# Tuning an antibody Fv against a bacterial DUF7352 protein

The target was a bacterial DUF7352 domain-containing protein, or possibly one domain of it. The site posed a mixed chemical problem: hydrophobic side chains lay among acidic and basic ones, so a binder had to cover nonpolar surface while accommodating charges of both signs. Every structure and outcome described here was a model's prediction, and none was tested experimentally.

Target sequence: MKVVWKYELNKRGIVFAKMPLGAEILSIQAQNNVPCIWALVDPEAELTDRAFETLATGEKVEDDNRRKYIGTYQMYGGEFVFHCFELLKK

Starting Fv: VH: QVQLQQSGPGLVKPSQTLSLTCGISGDSISNPLARWNWLRQSPSRGLEWLGRTALQSSWRNDYAVSMKSRITINPDTSRNQFSLQLNSVTPEDTAVYYCARLIIDENYRFGIYFDVWGRGTLVTVSS VL: QSVLTQPPSASGTPGQRVTISCSGSSSNIGSNSVNWYQQVPGKPPKLLIYYNDRRSSGVSDRFSGSKSGTSASLAISGLQSEDEADYYCEAYDDSLRRTVFGGGTKLTVL

This is the structural model for those sequences.
């Protein structure tokens, strides 16, 4: 049985989240100006670390083929716009 | 350490254009996490937000509704500075003018705030 | 008029505790954090409190902030003559899509 869980990403840069193995990233959005990832998970699966990087529009992105785009979200009515990537293991 | 350095004339005649410049040290005007603002302060109106410029894929400006017809804020990346132009001034535009940086905290939950201010420039509009 | 409402003045004697109120609405203080600025006469505003109750670097622990509902409060304990200044509250407003200020409170130390 799978359920949708929420994970808050509270700061800029690289953030680690512990997710059940095999979690599928569904979306990222700001909820009340707090960036959140929603993932489809098996609650009984063993936890593993997943890494996410947040960058503002206009920040440089390293071209090392490790980044999978998750989504773009806005904060403060669009005053700030951020892009989230998952950092994949090599 | 980020600092803002203001310059410009302190006396402007009615119907003329008020022009001020704010230089930035310790940060880039192109910082995507910053917004570069002009405010002013007078005894009758207190602290009043005028507008801001920011790099959001291209330069984007936002101005107070009351000022929209007369105000321009221009970034200058080569000099790392931004300017204020206010057209058709009257004595009601007499005020101390401030530039300020609005920044989002590294921990996003702690929000946005004006963390650095220029020293201010008194501009008197008078014959 | 300012979007956030502050008393225009406040006063106290050295050693007392003084509070300065800031009243807003559900679209600003009710939904977003409050910042406070101190402006000593002849100087620019300086960030004093951010995120309702967090002191900026170098700010004395005599200054504290709080928020409840659509209102916020700045408290100054052990009042000193150098606390004589103007104090402004500020918050982002979701409806106006910009940050908004209070009218300021002139604190006099008697």
């Amino acid at each position: 049985m799978k359920v949708v869980w929420k994970y808050e990403l509270n700061k800029r840069g690289i953030v680690f989240a512990k997710m059940p193995l095999g979690a599928e990233i569904l979306s990222i959005q700001a909820q009340n100006n707090v960036p959140c990832i929603w993932a489809l998970v098996d609650p009984e699966a063993e936890l593993t670390d997943r890494a996410f990087e947040t960058l503002a529009t206009g920040e440089k992105v390293e071209d090392d083929n490790r980044r999978k785009y998750i989504g773009t979200y806005q904060m403060y009515g669009g005053e700030f716009v951020f892009h989230c990537f998952e950092l994949l293991k090599k | 350490q980020v600092q803002l350095q203001q310059s410009g004339p302190g006396l402007v005649k009615p119907s003329q254009t008020l022009s001020l410049t704010c230089g930035i040290s310790g940060d880039s005007i192109s910082n995507p996490l910053a917004r570069w603002n002009w405010l002013r302060q007078s005894p009758s109106r207190g602290l009043e937000w005028l507008g801001r410029t920011a790099l959001q894929s291209s330069w984007r400006n936002d101005y107070a509704v009351s000022m929209k017809s007369r105000i321009t804020i221009n970034p200058d990346t080569s000099r790392n500075q931004f300017s204020l132009q206010l057209n058709s001034v009257t004595p009601e535009d007499t005020a101390v003018y401030y530039c300020a940086r609005l920044i989002i905290d590294e921990n996003y939950r702690f929000g946005i705030y004006f963390d650095v201010w220029g020293r201010g420039t008194l501009v008197t509009v008078s014959s | 008029q300012s979007v956030l409402t502050q008393p225009p003045s406040a006063s106290g004697t050295p050693g007392q505790r003084v509070t300065i109120s800031c009243s807003g609405s559900s679209s600003n203080i009710g939904s977003n954090s409050v910042n406070w600025y101190q402006q000593v006469p002849g100087k620019p505003p300086k960030l004093l409190i951010y995120y309702n109750d967090r002191r900026s670097s170098g700010v004395s622990d005599r200054f504290s902030g709080s928020k409840s509902g659509t209102s916020a409060s700045l408290a100054i304990s052990g009042l000193q003559s150098e606390d004589e200044a103007d104090y402004y509250c500020e918050a982002y407003d979701d409806s106006l899509r910009r940050t908004v200020f209070g009218g300021g409170t002139k604190l006099t130390v008697l």

HC and LC mark the antibody's heavy and light chains, and residues without either label belong to the target. Numbering is sequential along each chain and follows no antibody scheme.

In the starting model, HC CDR3 lay against M75, F80 and F82 and reached the N10–R12 loop. HC R35 and HC R52 formed salt bridges with E79, while the LC touched N33, Y76 and G77. Each candidate was built from and compared with the baseline, the best design up to that point.

## 1. LC R97->K

LC R97->K was predicted to be harmless, though no improvement. The CDR3 arginine had hydrogen-bonded to the backbone of G77, whereas lysine held no steady contact. HC R109 gained a backbone hydrogen bond with N10, which may have offset the loss. The starting design remained the baseline.

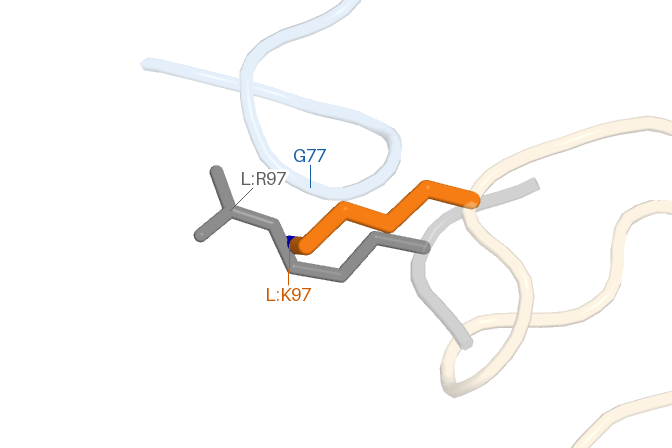
LC R97->K near target G77, with the old side chain gray, the new one orange and target residues blue, as in all close-ups. The close-ups each come from a single predicted structure, whose polar contacts are dashed; the description keeps to bonds found in a majority of the models.

## 2. HC R52->K

With HC R52->K, computed binding went up. Lysine kept this CDR2 position's salt bridge with E79 and also packed against it, perhaps because its smaller charged group fitted more easily. HC CDR3 shifted its contacts too: HC E106 paired with R12 and HC F110 met K11, while HC Y108 let go of N10 and R12. This became the baseline.

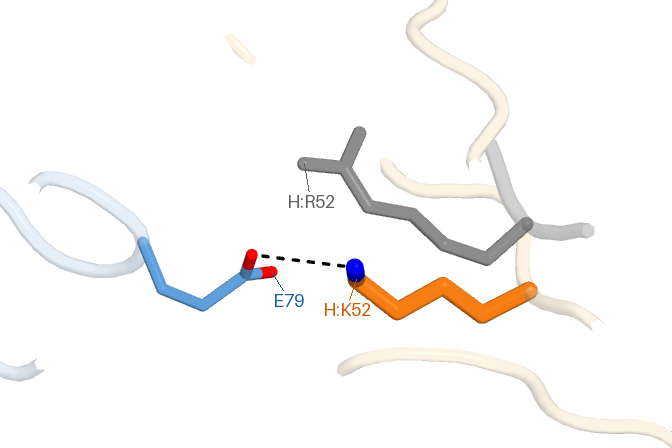
HC R52->K beside target E79.

## 3. LC N32->T/Y92->W

LC N32->T/Y92->W came out ahead in the prediction. In CDR1, threonine traded asparagine's hydrogen bond to N33 for packing on Y76. In CDR3, tryptophan kept tyrosine's packing and hydrogen bond to the Y76 backbone, and its larger ring also reached E79. Fuller coverage of this region plausibly helped, though neither mutation could be credited alone. Both were carried forward.

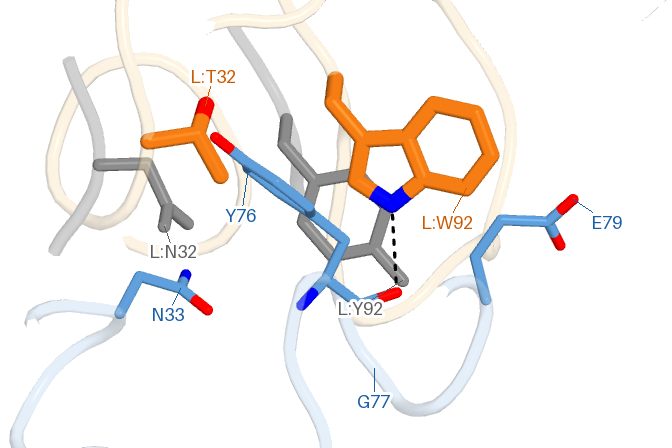
LC Y92->W and LC N32->T with target N33, Y76, G77 and E79.

## 4. HC L33->G/Q56->S/R109->Y/I112->G

HC L33->G/Q56->S/R109->Y/I112->G was predicted to bind far worse, and the model could not place it reliably. In the baseline, HC L33 had rested on R12 and E59, HC Q56 had bonded to the E79 backbone, HC R109 had engaged E8 and N10, and HC I112 had covered Y76 and F80. Disturbing so many contacts together probably left too little to define a pose. The baseline stayed.

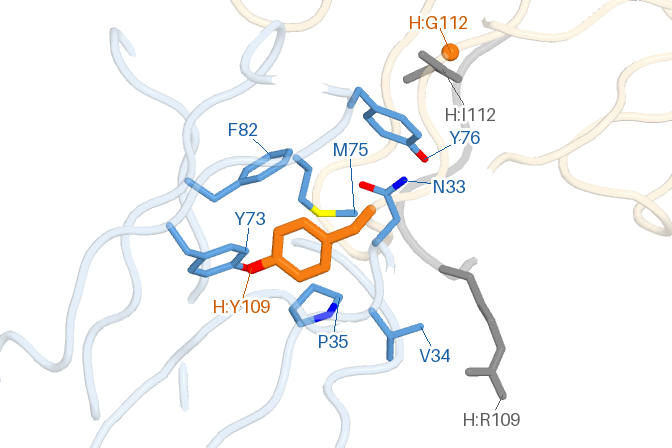
HC R109->Y and HC I112->G, overlaid on the earlier design's pose, near target P35, Y73, M75, Y76 and F82.

## 5. HC I104->L

HC I104->L was predicted to diminish binding and was dropped. Both isomers packed on F80 and F82, but with leucine, HC R109 lost its hydrogen bonds to N10 and HC F110 left L9. Isoleucine branches next to the backbone, which may have helped hold CDR3 in shape.

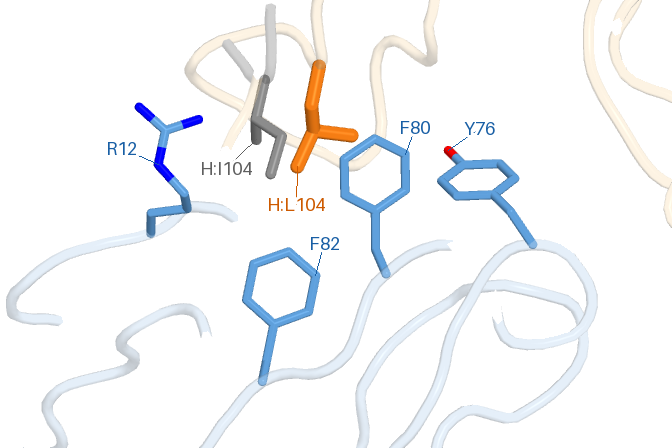
HC I104->L among target R12, Y76, F80 and F82.

## 6. HC E106->H

Computed binding went down with HC E106->H, so glutamate stayed. Both residues only grazed K11 and R12, so direct contacts did not explain the result. Removing a negative charge near two basic side chains may have weakened a longer-range attraction.

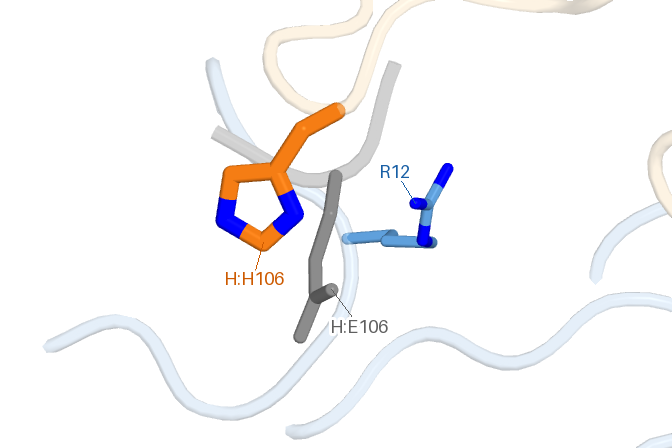
HC E106->H near target R12.

## 7. LC W92->R

LC W92->R came out far behind in the prediction. Arginine kept the contacts with Y76 and E79 and even added a salt bridge to E79. However, LC R97 lost its own bridge to E79 and its hydrogen bond to the G78 backbone. The new charge may merely have competed for an acid already well supplied with partners, at the cost of a broad aromatic face. Tryptophan was retained.

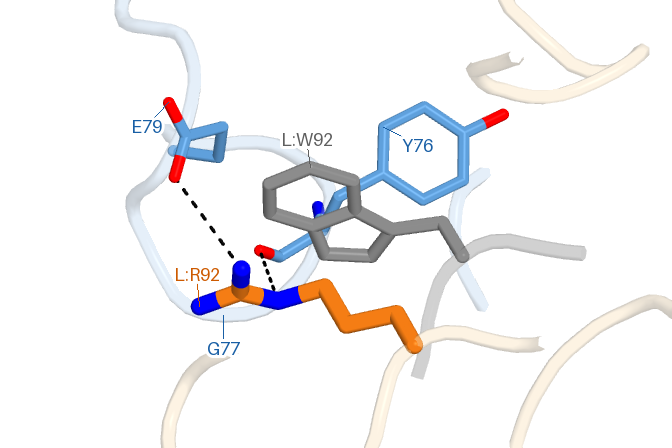
LC W92->R with target Y76, G77 and E79.

## 8. HC P32->F/I112->Y

HC P32->F/I112->Y was predicted to bind much worse and was set aside. Phenylalanine added A56 to the CDR1 proline's contacts with G58 and E59, and tyrosine added E79 to isoleucine's contacts with Y76 and F80. Yet the pose shifted, separating HC L33 from E59 and breaking the backbone bond between HC R109 and N10. One or both rings may have been too bulky.

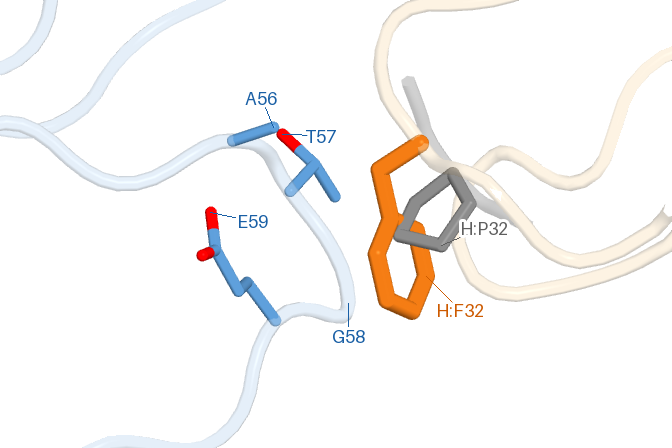
HC P32->F beside target A56, T57, G58 and E59.

## 9. HC P32->H/K52->N/I104->E/Y108->Q

For HC P32->H/K52->N/I104->E/Y108->Q, computed binding fell sharply. Histidine touched G58 but not E59, asparagine gave up the salt bridge to E79, and glutamine, like tyrosine before it, only skimmed N10 and K11. Glutamate gained bonds to R12 and Y76 but placed a charge against F80 and F82. That burial and the lost bridge were plausible costs, though inseparable here. The baseline was unchanged.

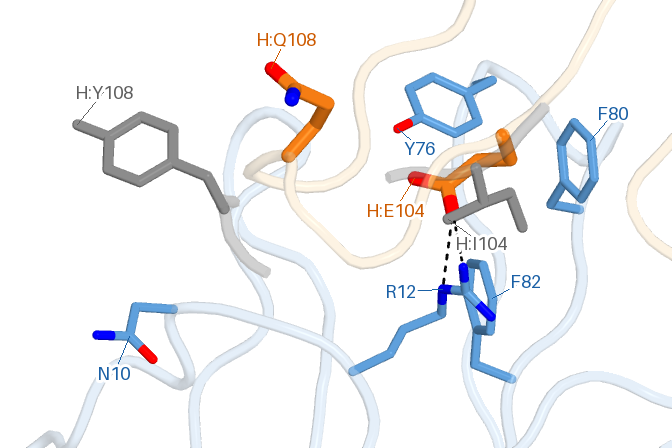
HC I104->E and HC Y108->Q with target N10, R12, Y76, F80 and F82.

## 10. HC L33->K/N107->H/R109->K and LC R97->G

HC L33->K/N107->H/R109->K with LC R97->G was predicted to be very harmful. HC K33 paired with E59 but brought a positive charge close to R12, where leucine had simply packed. HC K109 kept the backbone bond to N10 but lost the bridge to E8, and LC G97 abandoned G78 and E79. HC position 107 remained peripheral. The charge changes together probably outweighed the new pairing, and none was kept.

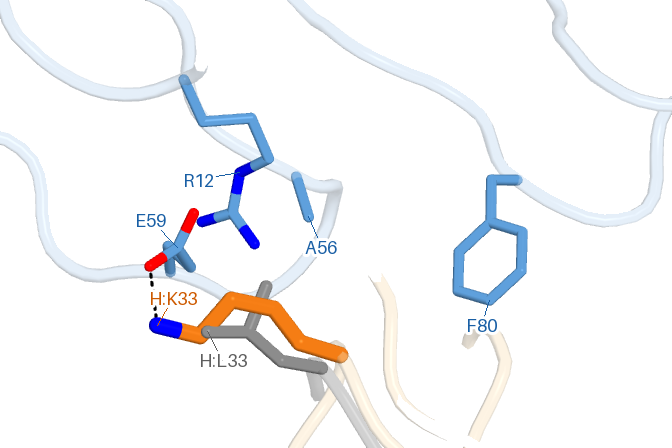
HC L33->K among target R12, A56, E59 and F80.

## 11. HC G111->A and LC S31->D

HC G111->A with LC S31->D left computed binding about level. Alanine, like glycine, only brushed Y76. LC position 31 bonded to N33 through its own backbone, which aspartate could do just as serine had. With no gain, the baseline stood.

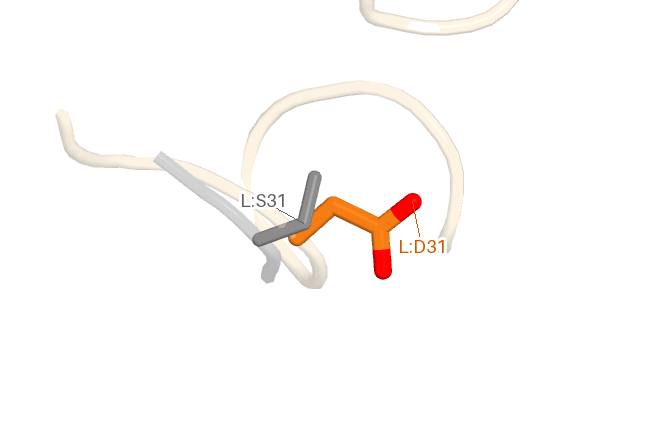
LC S31->D, with no target residue near enough to be drawn.

## 12. HC P32->A/I104->V/F110->M/G111->R

HC P32->A/I104->V/F110->M/G111->R came out behind in the prediction and was discarded. Alanine lost E59, while valine still touched F80 and F82. HC F110 had packed against L9, K11, R12, P35, T54, M75 and F82, and methionine kept all but L9 and P35. Arginine's new hydrogen bonds to N33 and Y76 apparently did not make up for the thinner packing.

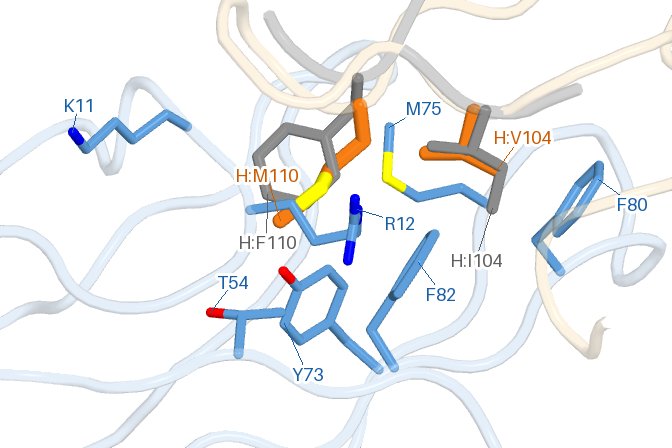
HC F110->M and HC I104->V with target K11, R12, T54, M75, F80 and F82.

## 13. HC F110->L

HC F110->L was predicted to bind worse. Leucine held none of phenylalanine's contacts steadily, including its backbone hydrogen bond to Y76, and neighbouring HC R109 lost its backbone bond with N10. Hydrophobicity alone seemed insufficient, since this pocket probably needed a side chain with more reach. Phenylalanine stayed.

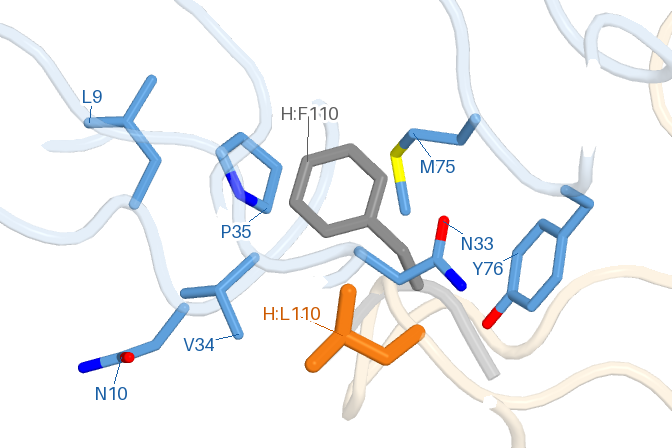
HC F110->L near target L9, N10, P35, M75 and Y76.

## 14. HC I112->T

HC I112->T was predicted to diminish binding greatly and was rejected. Isoleucine had spanned Y76 and F80, whereas threonine reached only F80. Contacts with G58, E59 and N10 also rearranged or disappeared. A short, polar side chain was presumably a poor filler between two aromatic rings.

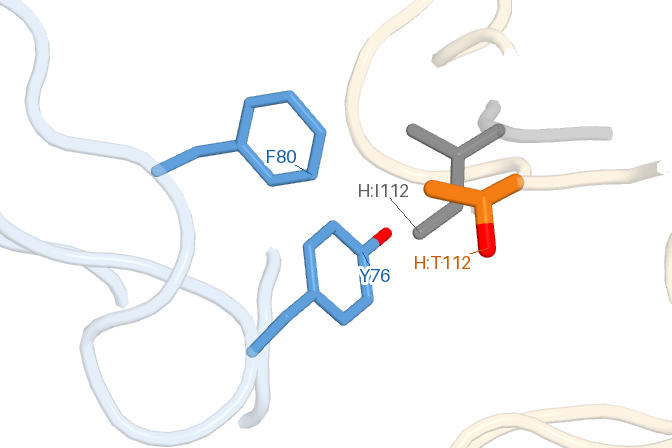
HC I112->T with target Y76 and F80.

## 15. HC I112->V

With HC I112->V, computed binding went down, though less than with threonine. Valine still touched both Y76 and F80. It resembles threonine in shape but lacks the hydroxyl, so the comparison suggested that polarity was costly and that isoleucine's extra carbon also mattered. The baseline kept isoleucine.

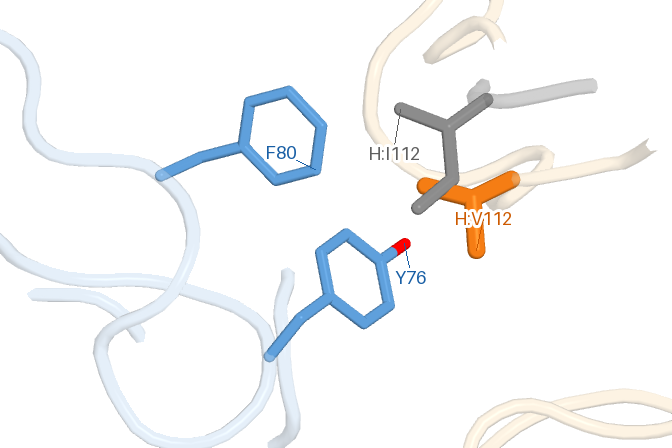
HC I112->V with target Y76 and F80.

## 16. HC I104->F/F110->L and LC S31->G/R97->K

HC I104->F/F110->L with LC S31->G/R97->K was predicted to be harmful. HC F104 added M75 and Y76 to its packing, but HC L110 again made no lasting contact. LC G31 lost the bond to N33, and LC K97 lost G78 and E79. In this combination, a ring at HC 104 did not appear to replace the one removed from HC 110. Nothing was carried forward.

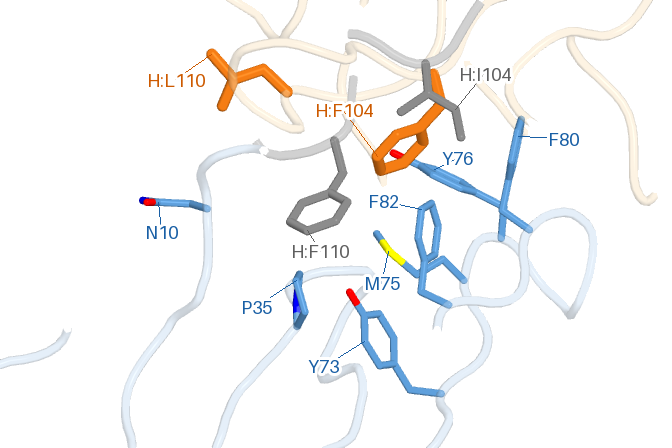
HC F110->L and HC I104->F with target N10, P35, M75, Y76, F80 and F82.

## 17. HC Y108->L and LC D94->G

HC Y108->L with LC D94->G came out behind in the prediction and was not adopted. Tyrosine had hardly met the target, while leucine packed on R12, P35, M75 and F82. These were also partners of HC F110 in the baseline, so the loop may have rearranged without gaining much coverage. Glycine, in LC CDR3, lost aspartate's packing on Y76 and its hydrogen bonds to N33 and G77. Either mutation could have been responsible.

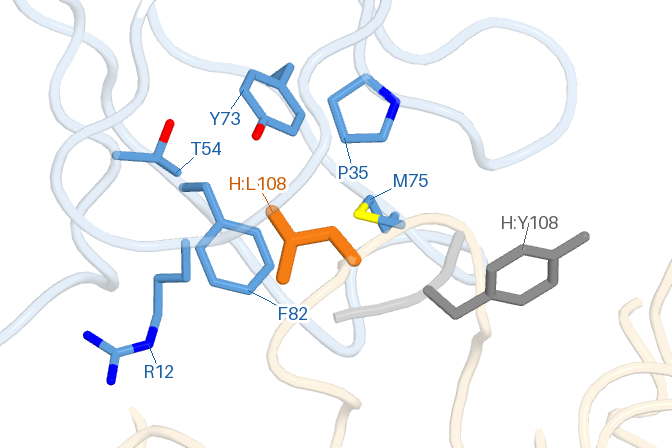
HC Y108->L with target R12, P35, T54, M75 and F82, the old binder overlaid on the new pose.

## 18. HC P32->V/E106->D/N107->E and LC D94->L

HC P32->V/E106->D/N107->E with LC D94->L was predicted to boost binding and became the baseline. Where their predecessors had made only glancing contact, HC D106 formed a salt bridge and a backbone hydrogen bond with R12, and HC E107 paired with K11. HC V32 kept G58 but lost E59. LC L94 retained packing on Y76 without aspartate's hydrogen bonds, and LC S31 and LC R97 lost bonds as well. Matching the basic loop with two acids was a plausible source of the gain, although no candidate isolated it.

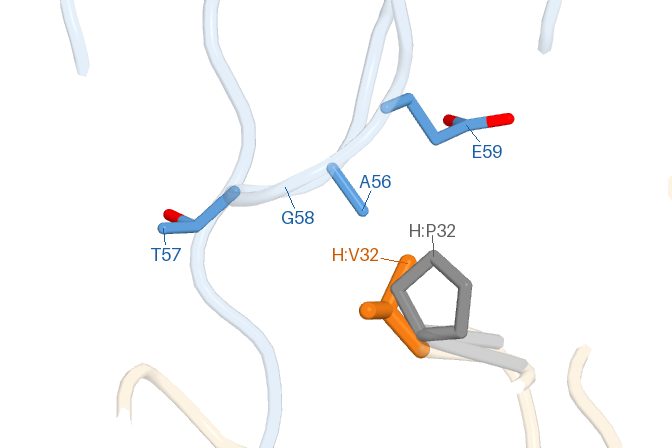
HC P32->V beside target A56, T57, G58 and E59.

## The resulting design

The best design overall was candidate 18, carrying HC P32->V/R52->K/E106->D/N107->E and LC N32->T/Y92->W/D94->L. It was predicted to bind far better than the starting Fv, with a confidently modelled interface.

Final Fv: VH: QVQLQQSGPGLVKPSQTLSLTCGISGDSISNVLARWNWLRQSPSRGLEWLGKTALQSSWRNDYAVSMKSRITINPDTSRNQFSLQLNSVTPEDTAVYYCARLIIDDEYRFGIYFDVWGRGTLVTVSS VL: QSVLTQPPSASGTPGQRVTISCSGSSSNIGSTSVNWYQQVPGKPPKLLIYYNDRRSSGVSDRFSGSKSGTSASLAISGLQSEDEADYYCEAWDLSLRRTVFGGGTKLTVL

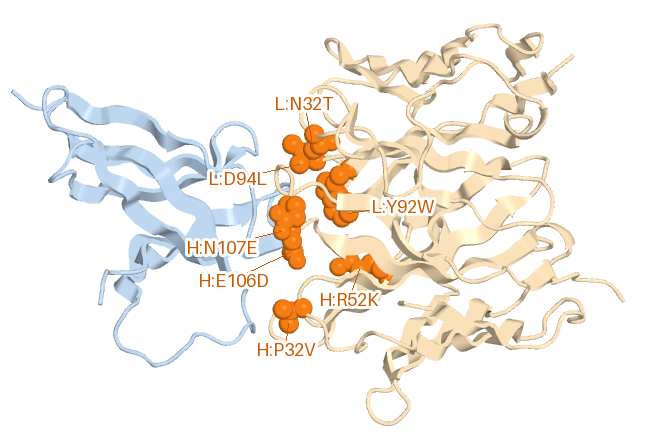
The final complex, with the target pale blue, the binder pale orange and side chains that differ from the start as orange spheres.

## What this target wants from a binder

The predictions favored a closely fitted hydrophobic core in HC CDR3: phenylalanine at HC 110 reaching across L9, P35, M75 and F82, isoleucine at HC 104 on F80 and F82, and isoleucine at HC 112 between Y76 and F80. Even conservative single substitutions at these positions lowered computed binding. The LC completed the cover of Y76 with tryptophan at 92, threonine at 32 and leucine at 94, although these three were introduced only in combinations.

Around that core, the predictions favored complementary charge. E79 was held by HC R35 and HC K52, with lysine preferred to arginine at 52, and by hydrogen bonds from HC Q56. Acids at HC 106 and 107 faced R12 and K11, while HC R109 paired with E8 and bonded to the N10 backbone.

The modelled results argued against smaller or polar residues in the core, removing the acid at HC 106, and replacing the LC 92 ring with another positive charge near E79. Bulky rings at HC 32 and 112 were also disfavored, at least together. An added contact was often predicted to be no help when the existing ones were disturbed to make it.